# A nanobody against a SnoaL-like protein

The target is a SnoaL-like domain-containing protein from Actinoplanes.

Target sequence: MPQIPTVENDKETAMATTTIANDFLDTQVRLLQAGDTSALAERYAEDAVFIRFDFEARGRAEIKKMFDGYLTENPEVGDLAGVKITEDLILYQAPERLNGKQYWAVGTLYFENGLVKRQTATFVERS

Starting nanobody, numbered sequentially rather than by an antibody scheme: QVQLVESGGGLVQPGGSLRLSCAASGSDISDKAHGWYRQAPGKQRELVAHIISKSFDLYADSVKGRFTISRDNAKNTVYLQMNSLKPEDTAVYYCNESPPGGVITPESLRRGFYSWGQGTQVTVSS

Predicted structure:
Amino acid sequence: MPQIPTVENDKETAMATTTIANDFLDTQVRLLQAGDTSALAERYAEDAVFIRFDFEARGRAEIKKMFDGYLTENPEVGDLAGVKITEDLILYQAPERLNGKQYWAVGTLYFENGLVKRQTATFVERS
Amino acid sequence: QVQLVESGGGLVQPGGSLRLSCAASGSDISDKAHGWYRQAPGKQRELVAHIISKSFDLYADSVKGRFTISRDNAKNTVYLQMNSLKPEDTAVYYCNESPPGGVITPESLRRGFYSWGQGTQVTVSS
């Protein structure tokens, strides 16, 4: 009788996937720190939607304007406190200071064809 | 306890102008985000304009160049200046208020993220 095969390489796939997510997120922070909101917007699909509780940004032009506005809050993004990735999603959490006030920055990115197609983001107040 | 009251709607001919006001009470508008939305009969409520910070606002493509959102912190009031009005601008216009940047606070969890006014009718017709 044929045996059911066992999958032996899930740990290696998970490590590689986590590295890719970290590299993507590090690049986002680097571009924000450089103020390069044009380069940030280019990482999104032309029909991408970025959702926050206070508004939606649709398409690259609105997403660039959203990043331009975000930079006026003087963001200081700390090291990742958590990351979870599936084949096409990243869930992230990082400490972040906006105008000197402390938050957890929490969000999700959904990818299509190597570009962000959907993103959600929020900030959770810290003490 | 946040109350938003829209005013300034009415009947106007195509090409005309209106200025909508959204008077806030129970909240200081200077540390909040605000938007104008509109809903025509049989349609979903759609974004018209958002004001998020001094240097950043968003507009629907259909109103860019014609509408301007602004606020007067001293009067605790948000405005929508609507110029070059078209029949397709006919709708009930609503303002809203939310925490800036989509921040989650105990207040936003208890009352919800958005406060809405009752709306003001804008009709563009000859």

All structures and binding outcomes here are computed predictions, and none comes from an assay.

## CDR3 and the target's strands

Trial 1 makes the swap F113Y in the binder's CDR3, and predicted binding is reduced. F113 rests against target F53, whereas the tyrosine variant cannot be placed reliably. The added hydroxyl may be unwelcome in a nonpolar contact between rings.

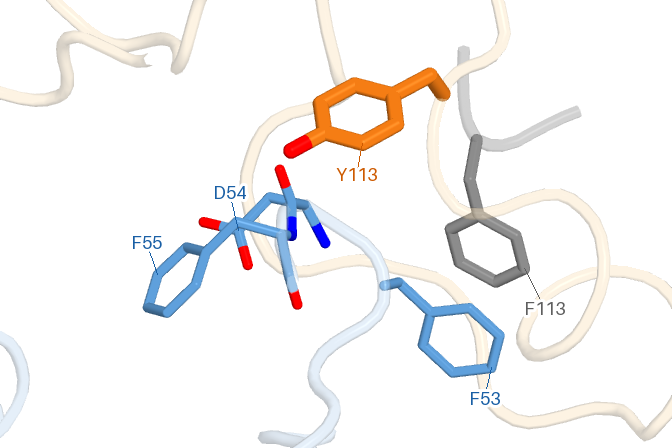
F113Y overlaid on the earlier pose near target F53, D54 and F55, with the old side chain gray, the new one orange and target residues blue. The close-ups each come from a single predicted structure, whose polar contacts are dashed; only those that persist from model to model count as bonds in the text.

Trial 2 combines F56D in CDR2 with I104S and T105K in CDR3, and ranks lower than the start. Originally F56 lies on target K65, M66 and G69, I104 on target F53, T122 and V124, and T105 on target E125. The variant has no dependable pose. Losing two hydrophobic side chains is a plausible cause, though the three swaps cannot be separated.

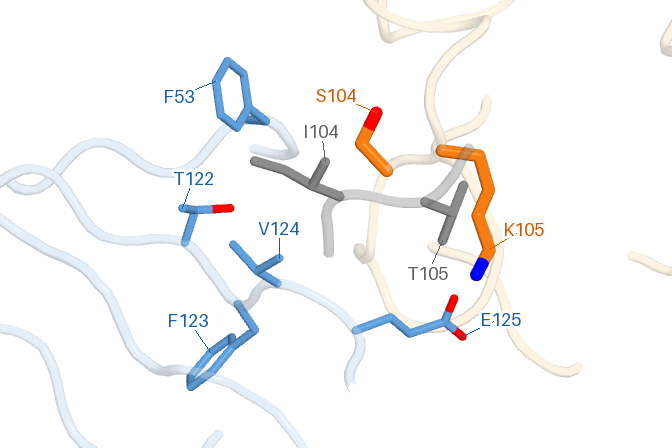
I104S and T105K overlaid on the earlier pose, with target F53 and T122 through E125.

Trial 3 tests I104A alone, which scores below the start. Besides its side-chain contacts, I104 forms backbone hydrogen bonds with target F123 and E125, as a paired strand would. Alanine could make those bonds too, yet the complex becomes uncertain, suggesting that isoleucine's nonpolar bulk holds the pairing in place.

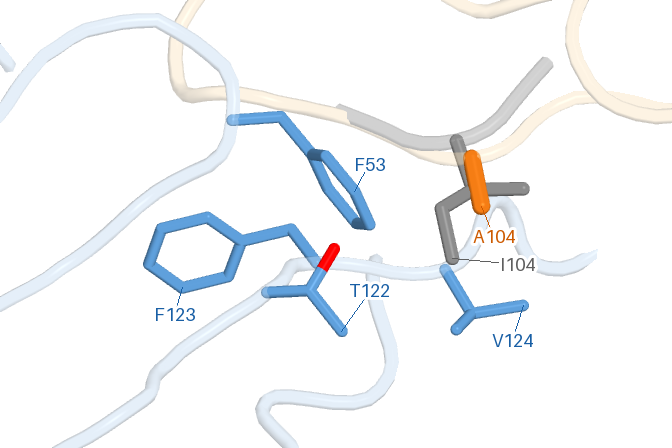
I104A beside target F53, T122, F123 and V124.

In trial 4, the neighbouring swap V103I gives what is expected to be a weaker binder. Valine sits against target Y103, and with one more carbon no convincing pose emerges. Shape may matter here, but there are no new contacts to show how.

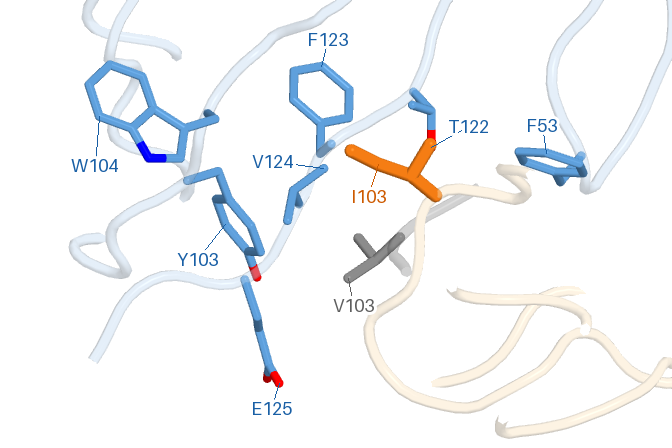
V103I overlaid on the earlier pose, near target Y103, W104 and T122 through E125.

Trial 5 introduces G101F in CDR3, and predicted binding is improved. Glycine offers only a backbone hydrogen bond to target D54. With phenylalanine the backbone bonds to target R52 instead, and the ring settles against target E73, L98 and F123, probably covering nonpolar surface that glycine leaves bare. Elsewhere, binder D57 and K64 gain salt bridges to target K65 and E62, respectively, while binder L58 leaves target F55. This becomes the best design so far.

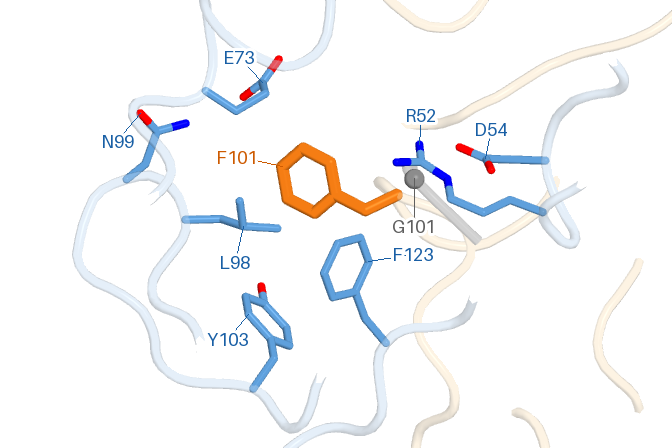
G101F among target R52, D54, E73, L98 and F123.

Trial 6 joins I29F in CDR1 to F101G and V103I, and ranks far lower. I29 has no consistent partner, but the other swaps remove the new ring and alter a valine that now touches target Y103, F123, V124 and E125. No reliable complex results. Both CDR3 choices fare worse in single comparisons, so I29F need not be involved.

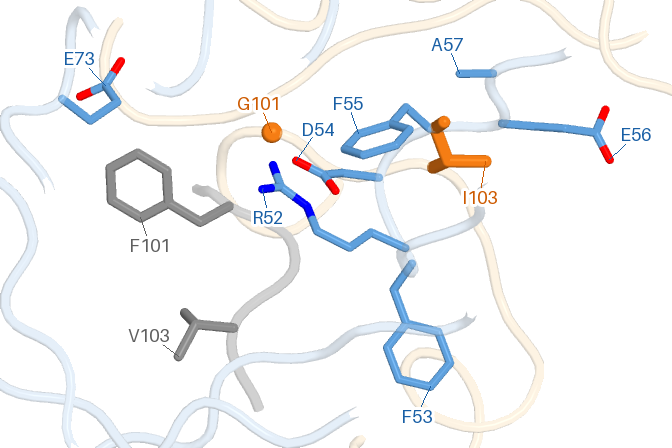
F101G and V103I overlaid on the earlier pose, with target R52 through A57 and E73.

## CDR2, CDR3 and the face around the target's helix

Trial 7 makes S55G and L58R in CDR2, together with T105S, and is superior by the score. Leucine at 58 touches target A57 and E62. Arginine forms salt bridges to target E56 and E62, despite lying close to the target's own R58. Position 55 remains peripheral, and S105 keeps the contact with target E125. Binder K54 also gains contacts with target G69 and E73. The salt bridges are an attractive explanation, but this trial does not isolate them. All three swaps carry forward.

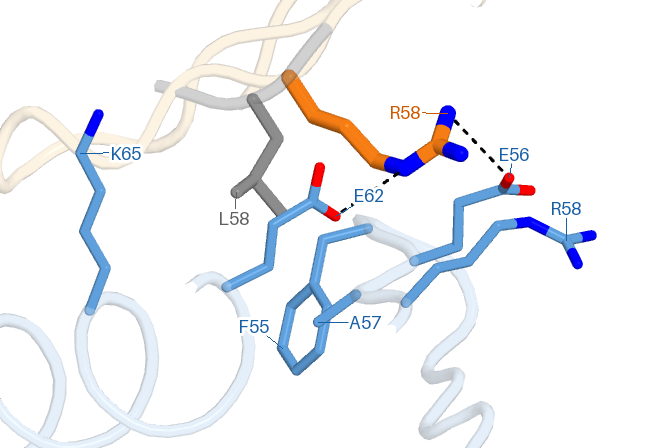
L58R near target E56, A57, R58 and E62.

With R58L, P100L and F101D, trial 8 scores far below the best design so far. The swaps remove the arginine's salt bridges, replace a CDR3 proline that has no steady contact, and put a carboxylate where the ring meets target E73, L98, Y103 and F123. An acid should suit neither the nonpolar residues nor E73, but without a trustworthy pose the blame cannot be divided.

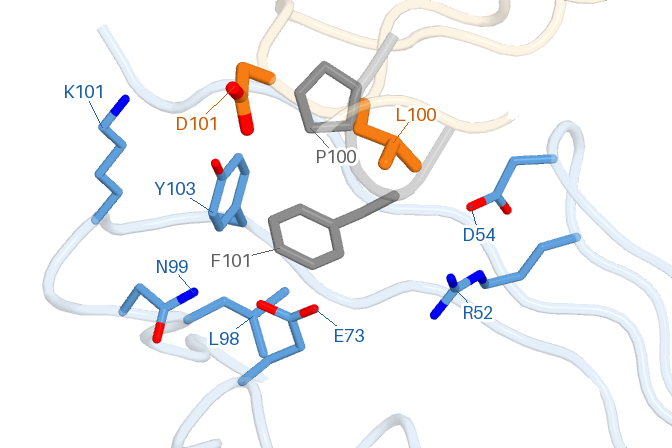
F101D and P100L overlaid on the earlier pose, near target E73, L98 and Y103.

Trial 9 places I52W in CDR2, and the result is expected to be a stronger binder. Isoleucine touches target D54 and F55. Tryptophan keeps both, hydrogen-bonds to D54 and reaches M66 and G69 on the target's helix, while binder K54 gains a hydrogen bond to target T72. The indole seems to suit this spot by spanning strand and helix while offering a polar NH. W52 joins the best design so far.

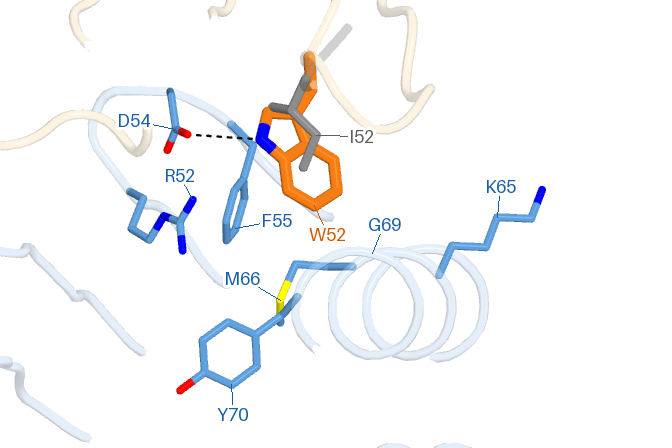
I52W with target D54, F55, M66 and G69.

Trial 10 makes R58L alone, and predicted binding is greatly reduced. Leucine still touches target E62, but cannot reproduce arginine's salt bridge to it or the hydrogen bond to the backbone of target E56. Binder K54 also loses its bond to target T72, and new hydrogen bonds from binder H50 and D57 do not compensate. This isolates the arginine's value, which probably lies in its reach and charge.

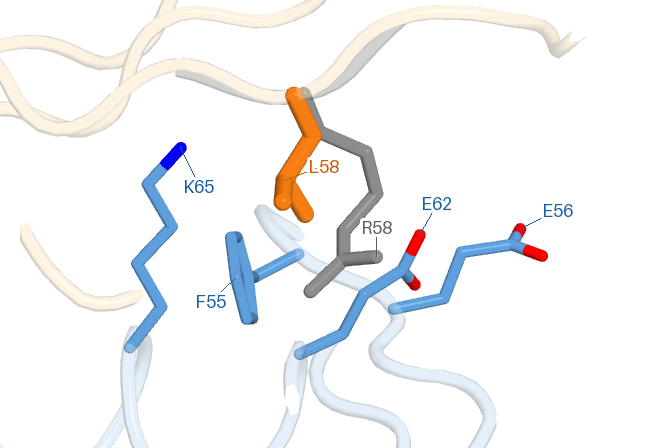
R58L with the old binder overlaid on the new pose, near target F55, E56, E62 and K65.

Trial 11 combines F56Y with S98P and V103L in CDR3, and is inferior by the score. Y56 adds hydrogen bonds to target E62 and the E56 backbone, but gives up phenylalanine's contacts with target A57 and M66. P98 sits more firmly on target D54 than serine does, and L103 adds target V124 to valine's partners. The lost nonpolar contacts may outweigh the gains, although any of the swaps could be responsible.

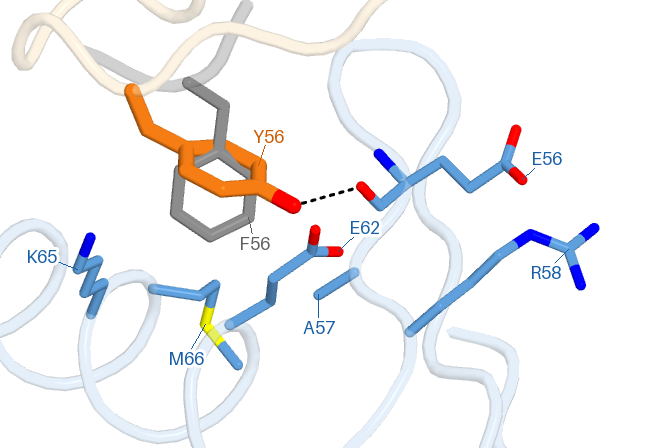
F56Y among target E56, A57, E62, K65 and M66.

## The strand pairing and the target's F53 loop

Trial 12 swaps I104K and ranks far lower than the best design so far. Isoleucine's fit against target F53, T122 and V124 gives way to an unresolved complex. Lysine has ample length, so size alone is not enough, and its charge is probably costly in this largely nonpolar site.

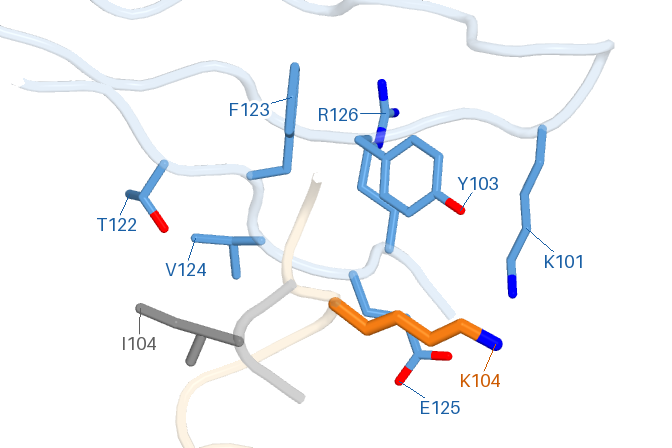
I104K overlaid on the earlier pose, near target Y103 and T122 through R126.

In trial 13, H50K in CDR2 accompanies I104H, and predicted binding is sharply reduced. H50 only grazes target D54 and F55, whereas I104 supports the strand pairing. The variant finds no secure placement. A poor fit for the polar imidazole would agree with the other swaps at 104, though H50K may contribute.

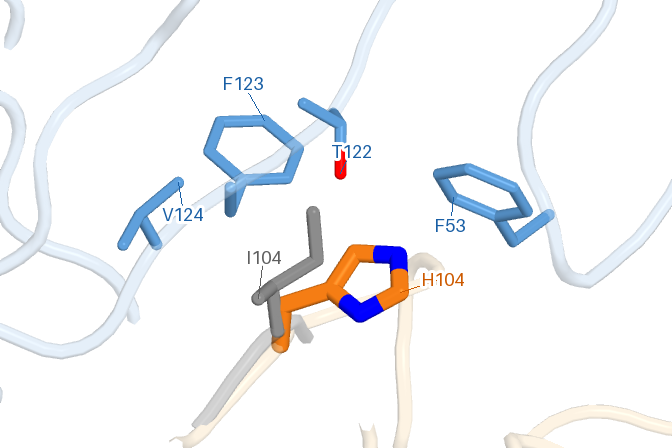
I104H beside target F53, T122, F123 and V124.

Trial 14 tries P100K in CDR3, and predicted binding is essentially unchanged. Proline has no lasting contact, and lysine merely brushes target E73 without forming a salt bridge. Binder Y114 loses its hydrogen bond to the backbone of target F53, with no evident net cost. The best design so far stays as it is.

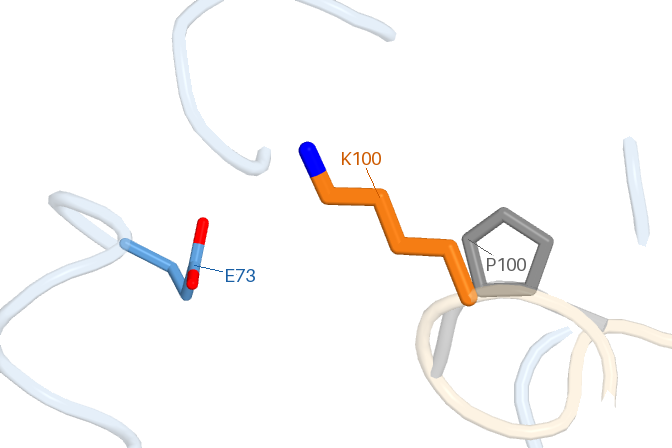
P100K near target E73.

Trial 15 pairs W52I with Y114F in CDR3 and scores far below the best design so far. Isoleucine loses tryptophan's hydrogen bond and helix contacts, only skimming target D54 and F55, and binder K54 loses its polar links to target T72 and E73. F114 touches target F53 but lacks the hydroxyl that bonds to its backbone. Trials 9 and 14 point to the tryptophan as the likelier loss, though Y114F is not tested alone.

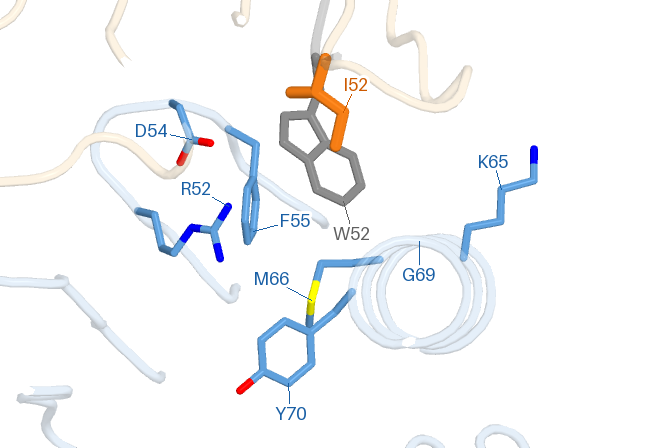
W52I with target D54, F55, M66 and G69.

## The CDR3 rim

Trial 16 combines P100K with P106R, also in CDR3, and ranks higher. K100 again just brushes target E73, and R106, like the proline it replaces, makes only glancing contact with target E125. Binder V103 gains target V124, while binder Y114 loses its hydrogen bond. Since P100K alone is neutral, R106 appears to make the difference, at least alongside K100. The contacts explain little, although longer-range attraction to E125 or a freer backbone could help. Both swaps are kept.

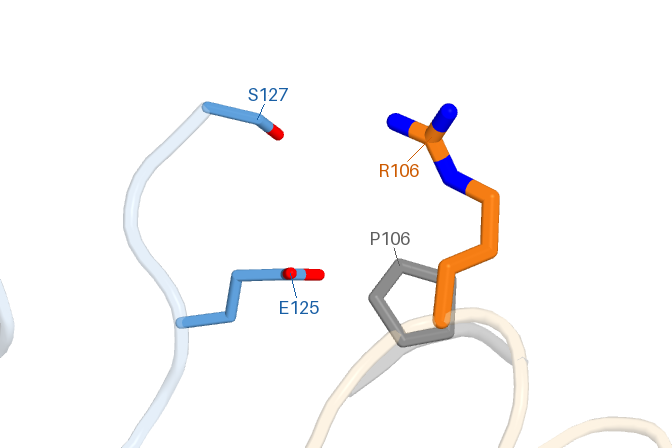
P106R near target E125 and S127.

Trial 17 reverses that charge with R106D, giving what is expected to be a weaker binder. Aspartate is as marginal a neighbour of target E125 as arginine, so direct contacts do not account for the change. Repulsion between the two acids is a reasonable inference, and R106 stays.

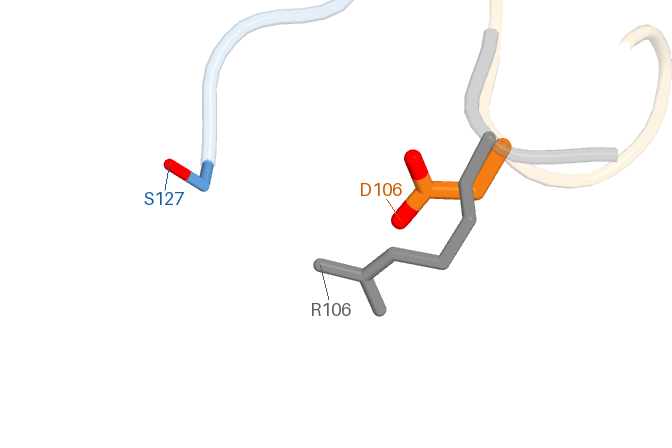
R106D near target S127.

## The whole interface

The best design overall comes from trial 16 and carries I52W, S55G, L58R, P100K, G101F, T105S and P106R. It ranks far higher than the start, and its interface is predicted with confidence.

Final sequence: QVQLVESGGGLVQPGGSLRLSCAASGSDISDKAHGWYRQAPGKQRELVAHIWSKGFDRYADSVKGRFTISRDNAKNTVYLQMNSLKPEDTAVYYCNESPKFGVISRESLRRGFYSWGQGTQVTVSS

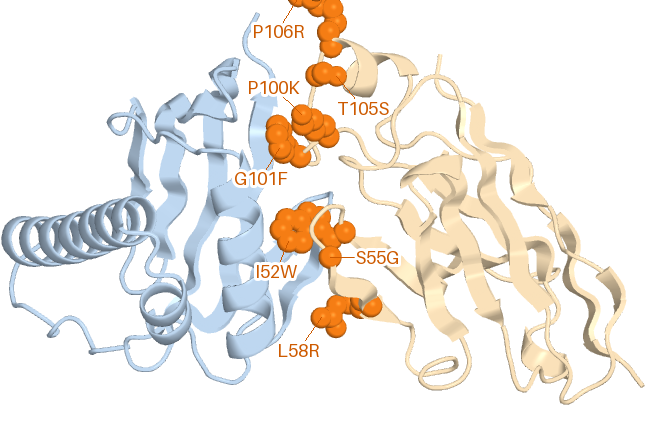
The final complex, with the target pale blue, the binder pale orange and the side chains that differ from the start as orange spheres.

The predictions favor a binder that grips this target with both CDR3 and CDR2. In CDR3, they favor isoleucine at 104, lying on target F53 and V124 while its backbone pairs with target F123 and E125. Around it they prefer phenylalanine at 101 against target L98, Y103 and F123, a compact valine at 103, and phenylalanine at 113 against target F53.

In CDR2, they favor tryptophan at 52 to bridge target D54 and the helix, and arginine at 58 to reach target E62 and the E56 backbone. Binder F56 on target A57 and M66, and binder K54 by target T72 and E73, complete the modelled surface, though neither is tested alone. At the rim, position 106 does better with a positive charge than a negative one.

The predictions argue against shrinking or charging 104, putting isoleucine at 103, adding a hydroxyl at 113, or returning 52, 58 and 101 to their smaller starting residues. Acids at 56 and 101 also look unfavorable, although that evidence comes only from combined swaps.